The starting design is an antibody Fv that sits against a helix and the adjoining loop of a DUF4124 domain-containing protein from Pseudazoarcus pumilus.

Starting design: VH: DVQLQESGPSLVKPSQTLSLTCSVTGDSITNYAWSWIRKFPGNRLEYMGYVSQSGGTKYNPSLKSRISITRDTSKNQYYLDLNSVTTEDTATYYCANGSLEYWGQGTLVTVSA VL: DIVLTQSPATLSVTPGNSVSLSCRASQSKGTPTHWYQQKSHESPRLLIKATSIRESGIPSRFSGSGSGTDFTLSINSVETEDFGMYFCQQAYNGLVTFGGGTKLEIK

Target: MRLPAKFATLLIALLGTAHAQVYQCEVDGKRVFTDRPCAKDDTPMQVRPASGDYDPAAGAAAAERLAADLERDRVAAQARREEEQRRAITEANKPRKESRCDQIARERASAERWSREFRHPDNVNRELAKLEHYKERDFMECGRVFD

All structures and changes in binding described here come from computation, not experiment. Numbering is sequential along each chain; H: and L: mark the binder's heavy and light chains, and unprefixed residues belong to the target.

On the helix, L:His34, L:Ala91, L:Val96 and H:Ser99 gather around Met140, while H:Tyr50 and L:Val96 meet Phe139. Along the loop, H:Ala33 and H:Gln53 hydrogen-bond to the backbone of Gly143 and Val145, respectively.

The first design carries H:p.Ser52Tyr in CDR-H2, where the serine rests against Val145. Predicted affinity is far lower, and the starting design remains the current lead. The variant cannot be placed reliably on the target, so a lack of room for the ring is only a conjecture.

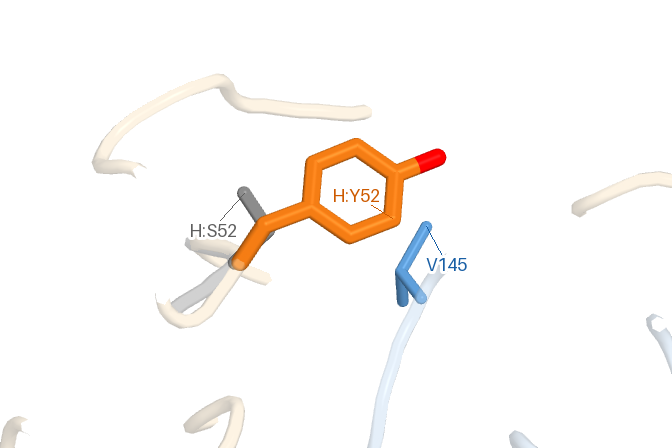
H:p.Ser52Tyr near Val145, overlaid on the earlier pose, with the old side chain gray, the new one orange and the target blue. Only one of the repeated predictions is pictured each time, with dashes for its possible hydrogen bonds; the text goes by what most predictions agree on, which may be fewer bonds.

The next design combines L:p.Lys49Tyr, at a framework position without steady target contact, and L:p.Gly94Arg, at a CDR-L3 position whose backbone hydrogen-bonds to Glu136. Computed binding goes up, and this becomes the current lead. L:Tyr49 hydrogen-bonds to Arg100 and touches Glu141, while L:Arg94 forms salt bridges with Glu132 and Asp147 and lies against Phe139. A long, positive side chain plausibly suits this acidic patch, but the two contributions cannot be separated.

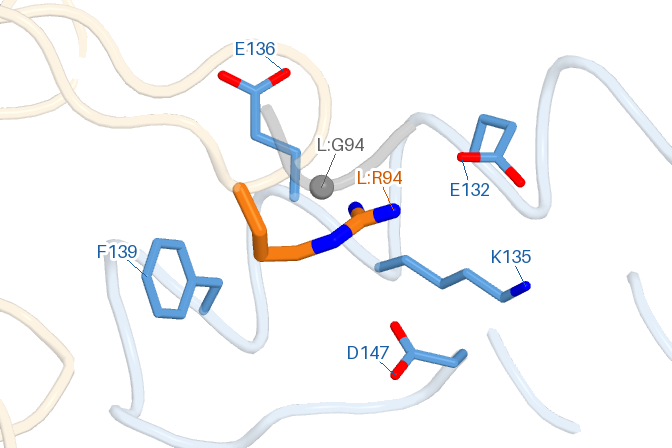
L:p.Gly94Arg with Glu132, Lys135, Glu136, Phe139 and Asp147.

In CDR-L1, L:p.Pro32Arg replaces a proline that has no lasting contact with the target. The mutation is expected to reduce affinity and is dropped. The new arginine lies close to Arg100 and Arg137, making repulsion between positive charges the likely cause.

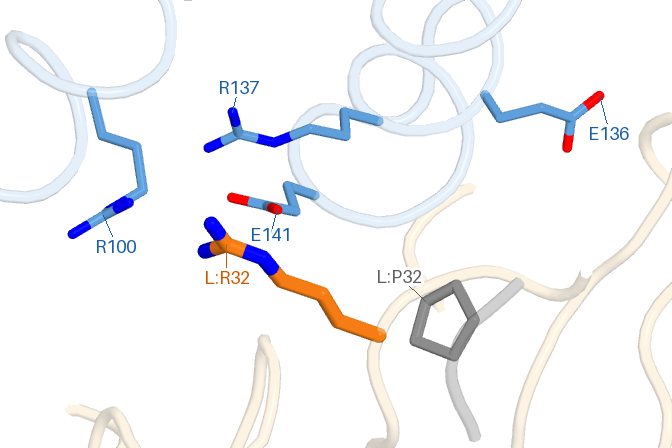
L:p.Pro32Arg with Arg100, Glu136, Arg137 and Glu141.

H:p.Gly98Leu adds a side chain in CDR-H3, where the glycine only grazes Phe139 and Gly143. Predicted affinity is about the same, so the glycine stays. Leucine makes fuller contact with both residues, and the contacts do not explain why this brings no benefit.

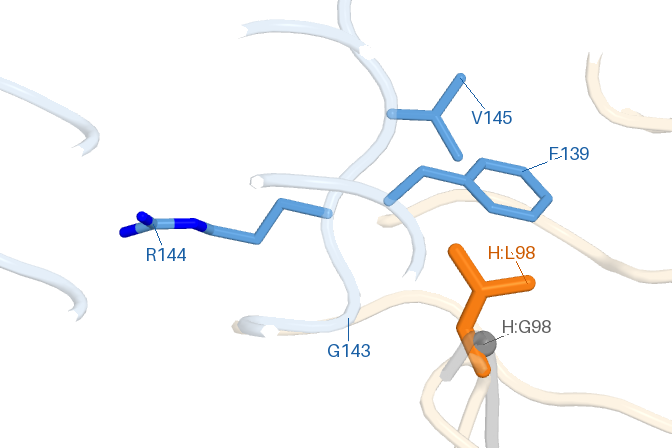
H:p.Gly98Leu beside Phe139, Gly143, Arg144 and Val145.

H:p.Tyr50Phe removes the hydroxyl from a CDR-H2 ring that lies against Phe139 and Val145. Computed binding goes down sharply, and the current lead keeps its tyrosine. No dependable pose emerges to show why. The hydroxyl may support a polar interaction or the shape of the binding site, since the ring alone appears insufficient.

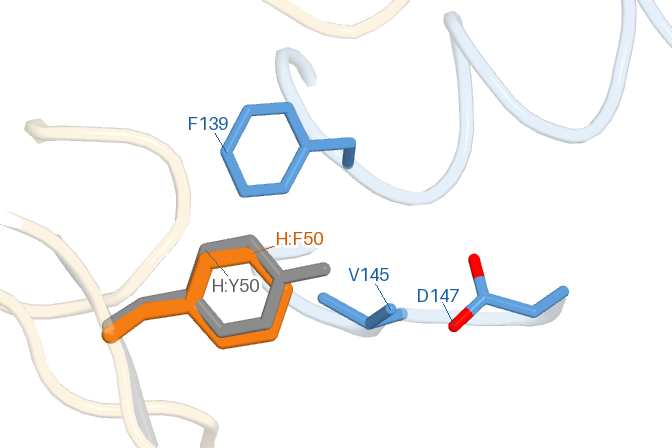
H:p.Tyr50Phe superposed on the earlier pose, with Phe139, Val145 and Asp147.

In CDR-H1, H:p.Tyr32Asn replaces a ring that covers Gly143 and Arg144. Predicted affinity is lower, and the mutation is set aside. Asparagine only brushes Cys142, Gly143 and Arg144. The broad aromatic face probably matters here, and a backbone hydrogen bond gained between L:Asn93 and Glu136 does not make up for it.

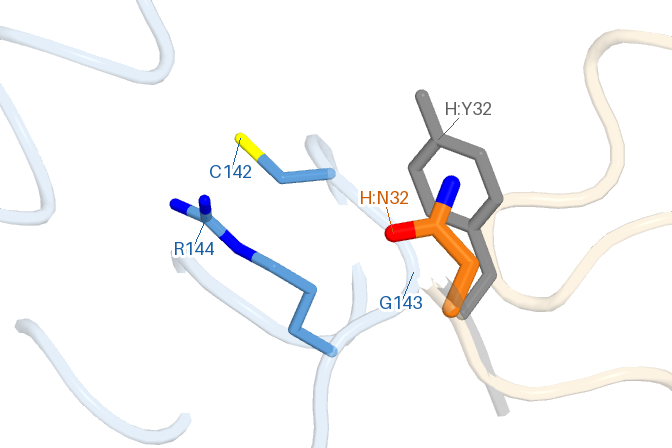
H:p.Tyr32Asn beside Cys142, Gly143 and Arg144.

L:p.Pro32Glu puts an acid in place of the CDR-L1 proline, which has no steady partner on the target. This is expected to enhance affinity, and the design becomes the current lead. The glutamate forms a salt bridge with Arg137 and also touches Glu141, despite their shared charge. Elsewhere, L:Gln89 reaches Met140, the L:Asn93 backbone bonds to Glu136, and L:Arg94 meets Lys135 while losing its bridge to Asp147. Given the opposite result with arginine, attraction to Arg137 is the likely reason.

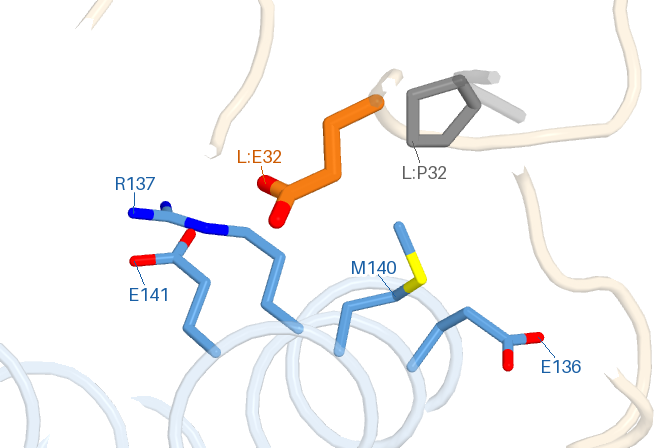
L:p.Pro32Glu with Glu136, Arg137, Met140 and Glu141.

Another design pairs H:p.Ser99Tyr with L:p.Glu32Gln. In the current lead, the CDR-H3 serine touches Glu141 and the glutamate bridges to Arg137. Computed binding goes down, and neither mutation is kept. The tyrosine spreads from Met140 to Gly143, the glutamine hydrogen-bonds to Glu141, and H:Tyr32 loses contact with Arg144. The missing salt bridge may outweigh the added surface, although this design alone cannot establish that.

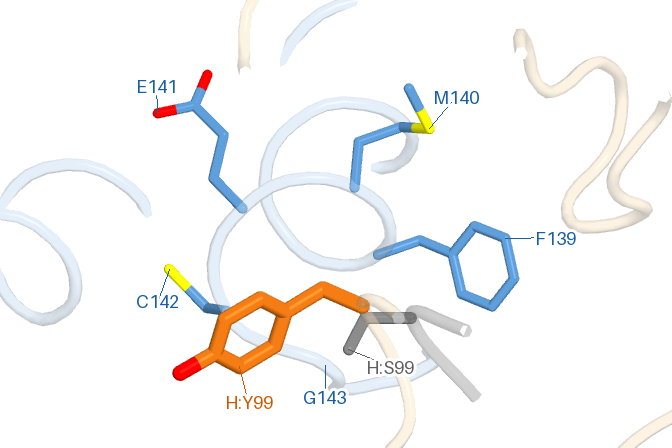
H:p.Ser99Tyr with the target segment from Phe139 to Gly143.

On its own, L:p.Glu32Gln neutralizes the side chain that meets Arg137 and Glu141 while nearly preserving its shape. Predicted affinity is far lower, so the glutamate stays. Glutamine hardly reaches either residue, H:Ser99 parts from Glu141, and L:Arg94 no longer nestles against Lys135 and Glu136. This supports a role for the negative charge. The milder loss in the paired design suggests that H:Tyr99 partly compensates, though its effect alongside glutamate is unknown.

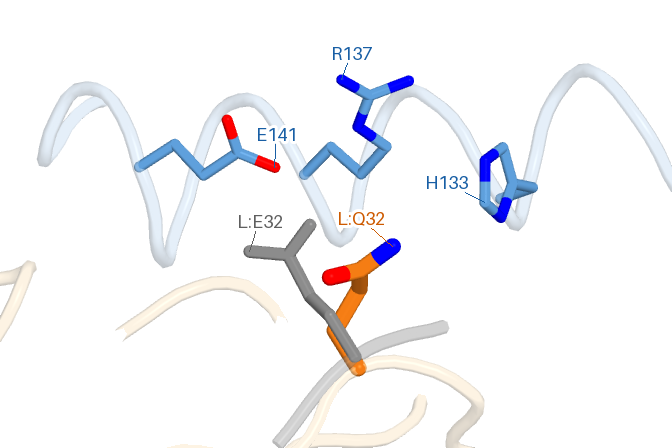
L:p.Glu32Gln with His133, Arg137 and Glu141, the earlier binder overlaid on the new pose.

L:p.Gln89Glu introduces a charge at a CDR-L3 position touching Met140. Computed binding is essentially unchanged, and the current lead stands. Glutamate makes only faint contact with the methionine, which suggests that this particular contact contributes little.

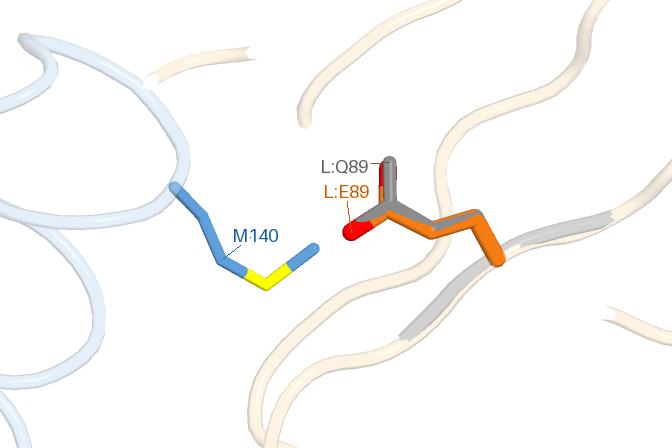
L:p.Gln89Glu beside Met140, with the earlier binder placed on the new pose.

H:p.Ser52Arg and L:p.Tyr92Pro together replace the serine against Val145 and a CDR-L3 tyrosine that skims Glu136. The pair is expected to reduce affinity and is not carried forward. Arginine keeps the Val145 contact and bridges to Asp147, while proline has no steady partner. Contacts with Glu136, Met140 and Glu141 appear elsewhere, but L:Glu32 loses its salt bridge, H:Tyr32 leaves Arg144, and H:Gln53 no longer leans on Val145. Either the arginine's bulk or the proline's rigid backbone could be shifting the interface.

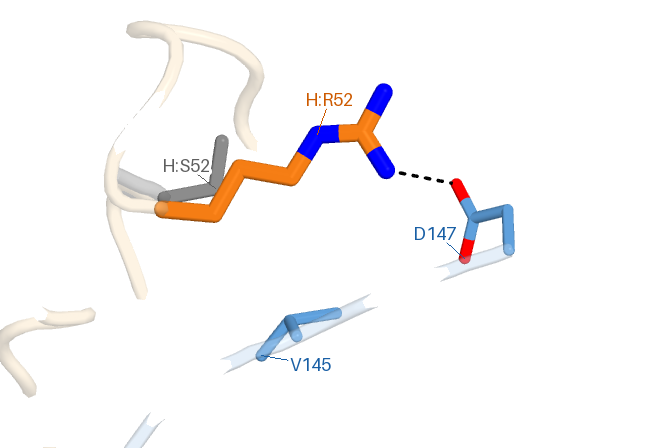
H:p.Ser52Arg with Val145 and Asp147, the earlier binder superposed on the new pose.

L:p.Thr31Tyr enlarges a CDR-L1 residue that rests on His133 and Glu136. Predicted affinity holds about level, and the threonine is retained. Tyrosine touches the same residues, so the position seems to accommodate a ring without profiting from it.

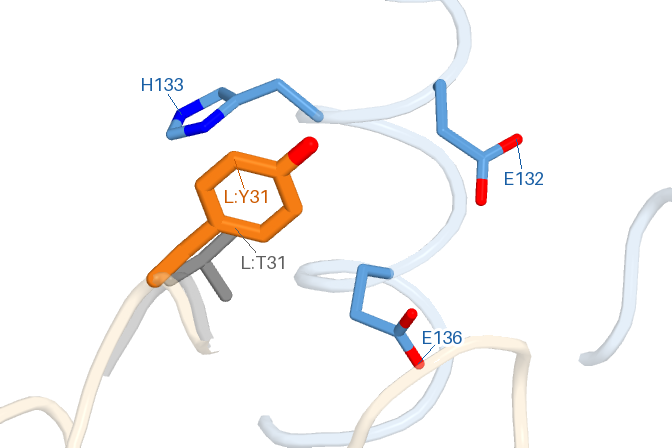
L:p.Thr31Tyr with Glu132, His133 and Glu136, the earlier binder aligned to the new pose.

H:p.Ala33Trp comes together with L:p.Ala50Asn. The heavy-chain alanine shares a backbone hydrogen bond with Gly143, and the CDR-L2 alanine lightly touches Arg100 and Glu141. Computed binding goes down steeply, and both alanines stay. The model yields no trustworthy arrangement of this complex. Tryptophan might crowd the target loop, but the asparagine could also be responsible.

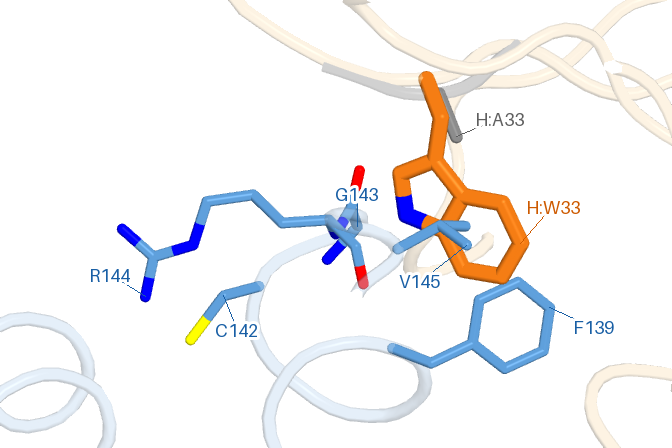
H:p.Ala33Trp overlaid on the earlier pose, with Phe139 and Cys142 to Val145.

H:p.Ala33Leu changes only the alanine bonded to Gly143. Predicted affinity is lower, leaving the current lead in place. Leucine preserves the backbone bond and adds contact with Phe139, Gly143, Arg144 and Val145, while L:Thr31 reaches Met140. However, H:Gln53 loses its packing against Val145, and L:Glu32 its bridge to Arg137. Extra bulk here may displace the binder enough to disturb more valuable contacts.

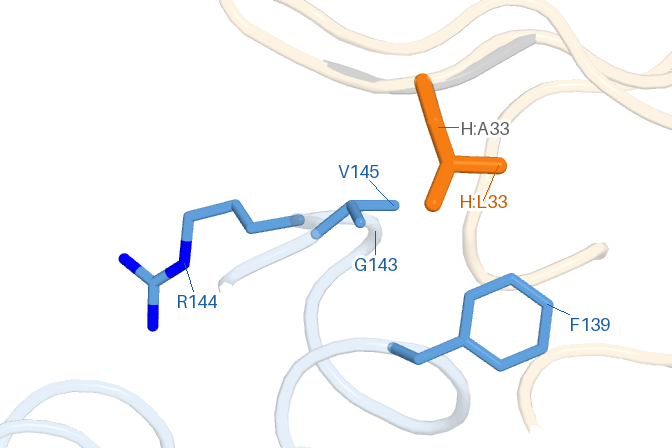
H:p.Ala33Leu with Phe139, Gly143, Arg144 and Val145, the earlier binder overlaid on the new pose.

The best design overall carries L:p.Pro32Glu, L:p.Lys49Tyr and L:p.Gly94Arg with an unchanged heavy chain. Its predicted affinity is far higher than that of the starting design, and its interface is modelled with moderate confidence.

Final design: VH: DVQLQESGPSLVKPSQTLSLTCSVTGDSITNYAWSWIRKFPGNRLEYMGYVSQSGGTKYNPSLKSRISITRDTSKNQYYLDLNSVTTEDTATYYCANGSLEYWGQGTLVTVSA VL: DIVLTQSPATLSVTPGNSVSLSCRASQSKGTETHWYQQKSHESPRLLIYATSIRESGIPSRFSGSGSGTDFTLSINSVETEDFGMYFCQQAYNRLVTFGGGTKLEIK

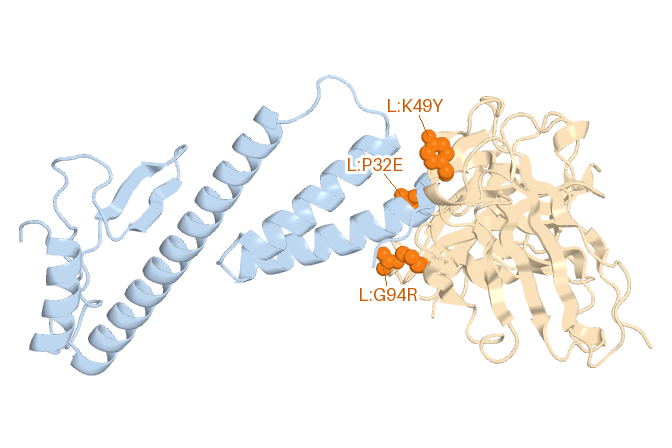
The whole final complex, with the target pale blue, the binder pale orange and the side chains that differ from the start as orange spheres.

The predictions favor a binder that matches the charges along the target helix while enclosing Phe139 and Met140 with L:His34, L:Ala91, L:Val96 and H:Tyr50. The clearest preference is for an acid at L:32, facing Arg137; arginine and glutamine are both disfavored there. Arginine at L:94, facing Glu132 and Glu136, is favored together with tyrosine at L:49, although only the arginine keeps steady target contact in the final model.

Along the target loop, the predictions favor tyrosine at H:32, tyrosine with its hydroxyl at H:50, and small residues at H:33 and H:52, where every design with a larger side chain has lower computed binding. Extra bulk at H:98 or L:31 is tolerated without predicted gain. Added contact is best avoided when it costs the salt bridge to Arg137 or the existing fit against Gly143, Arg144 and Val145.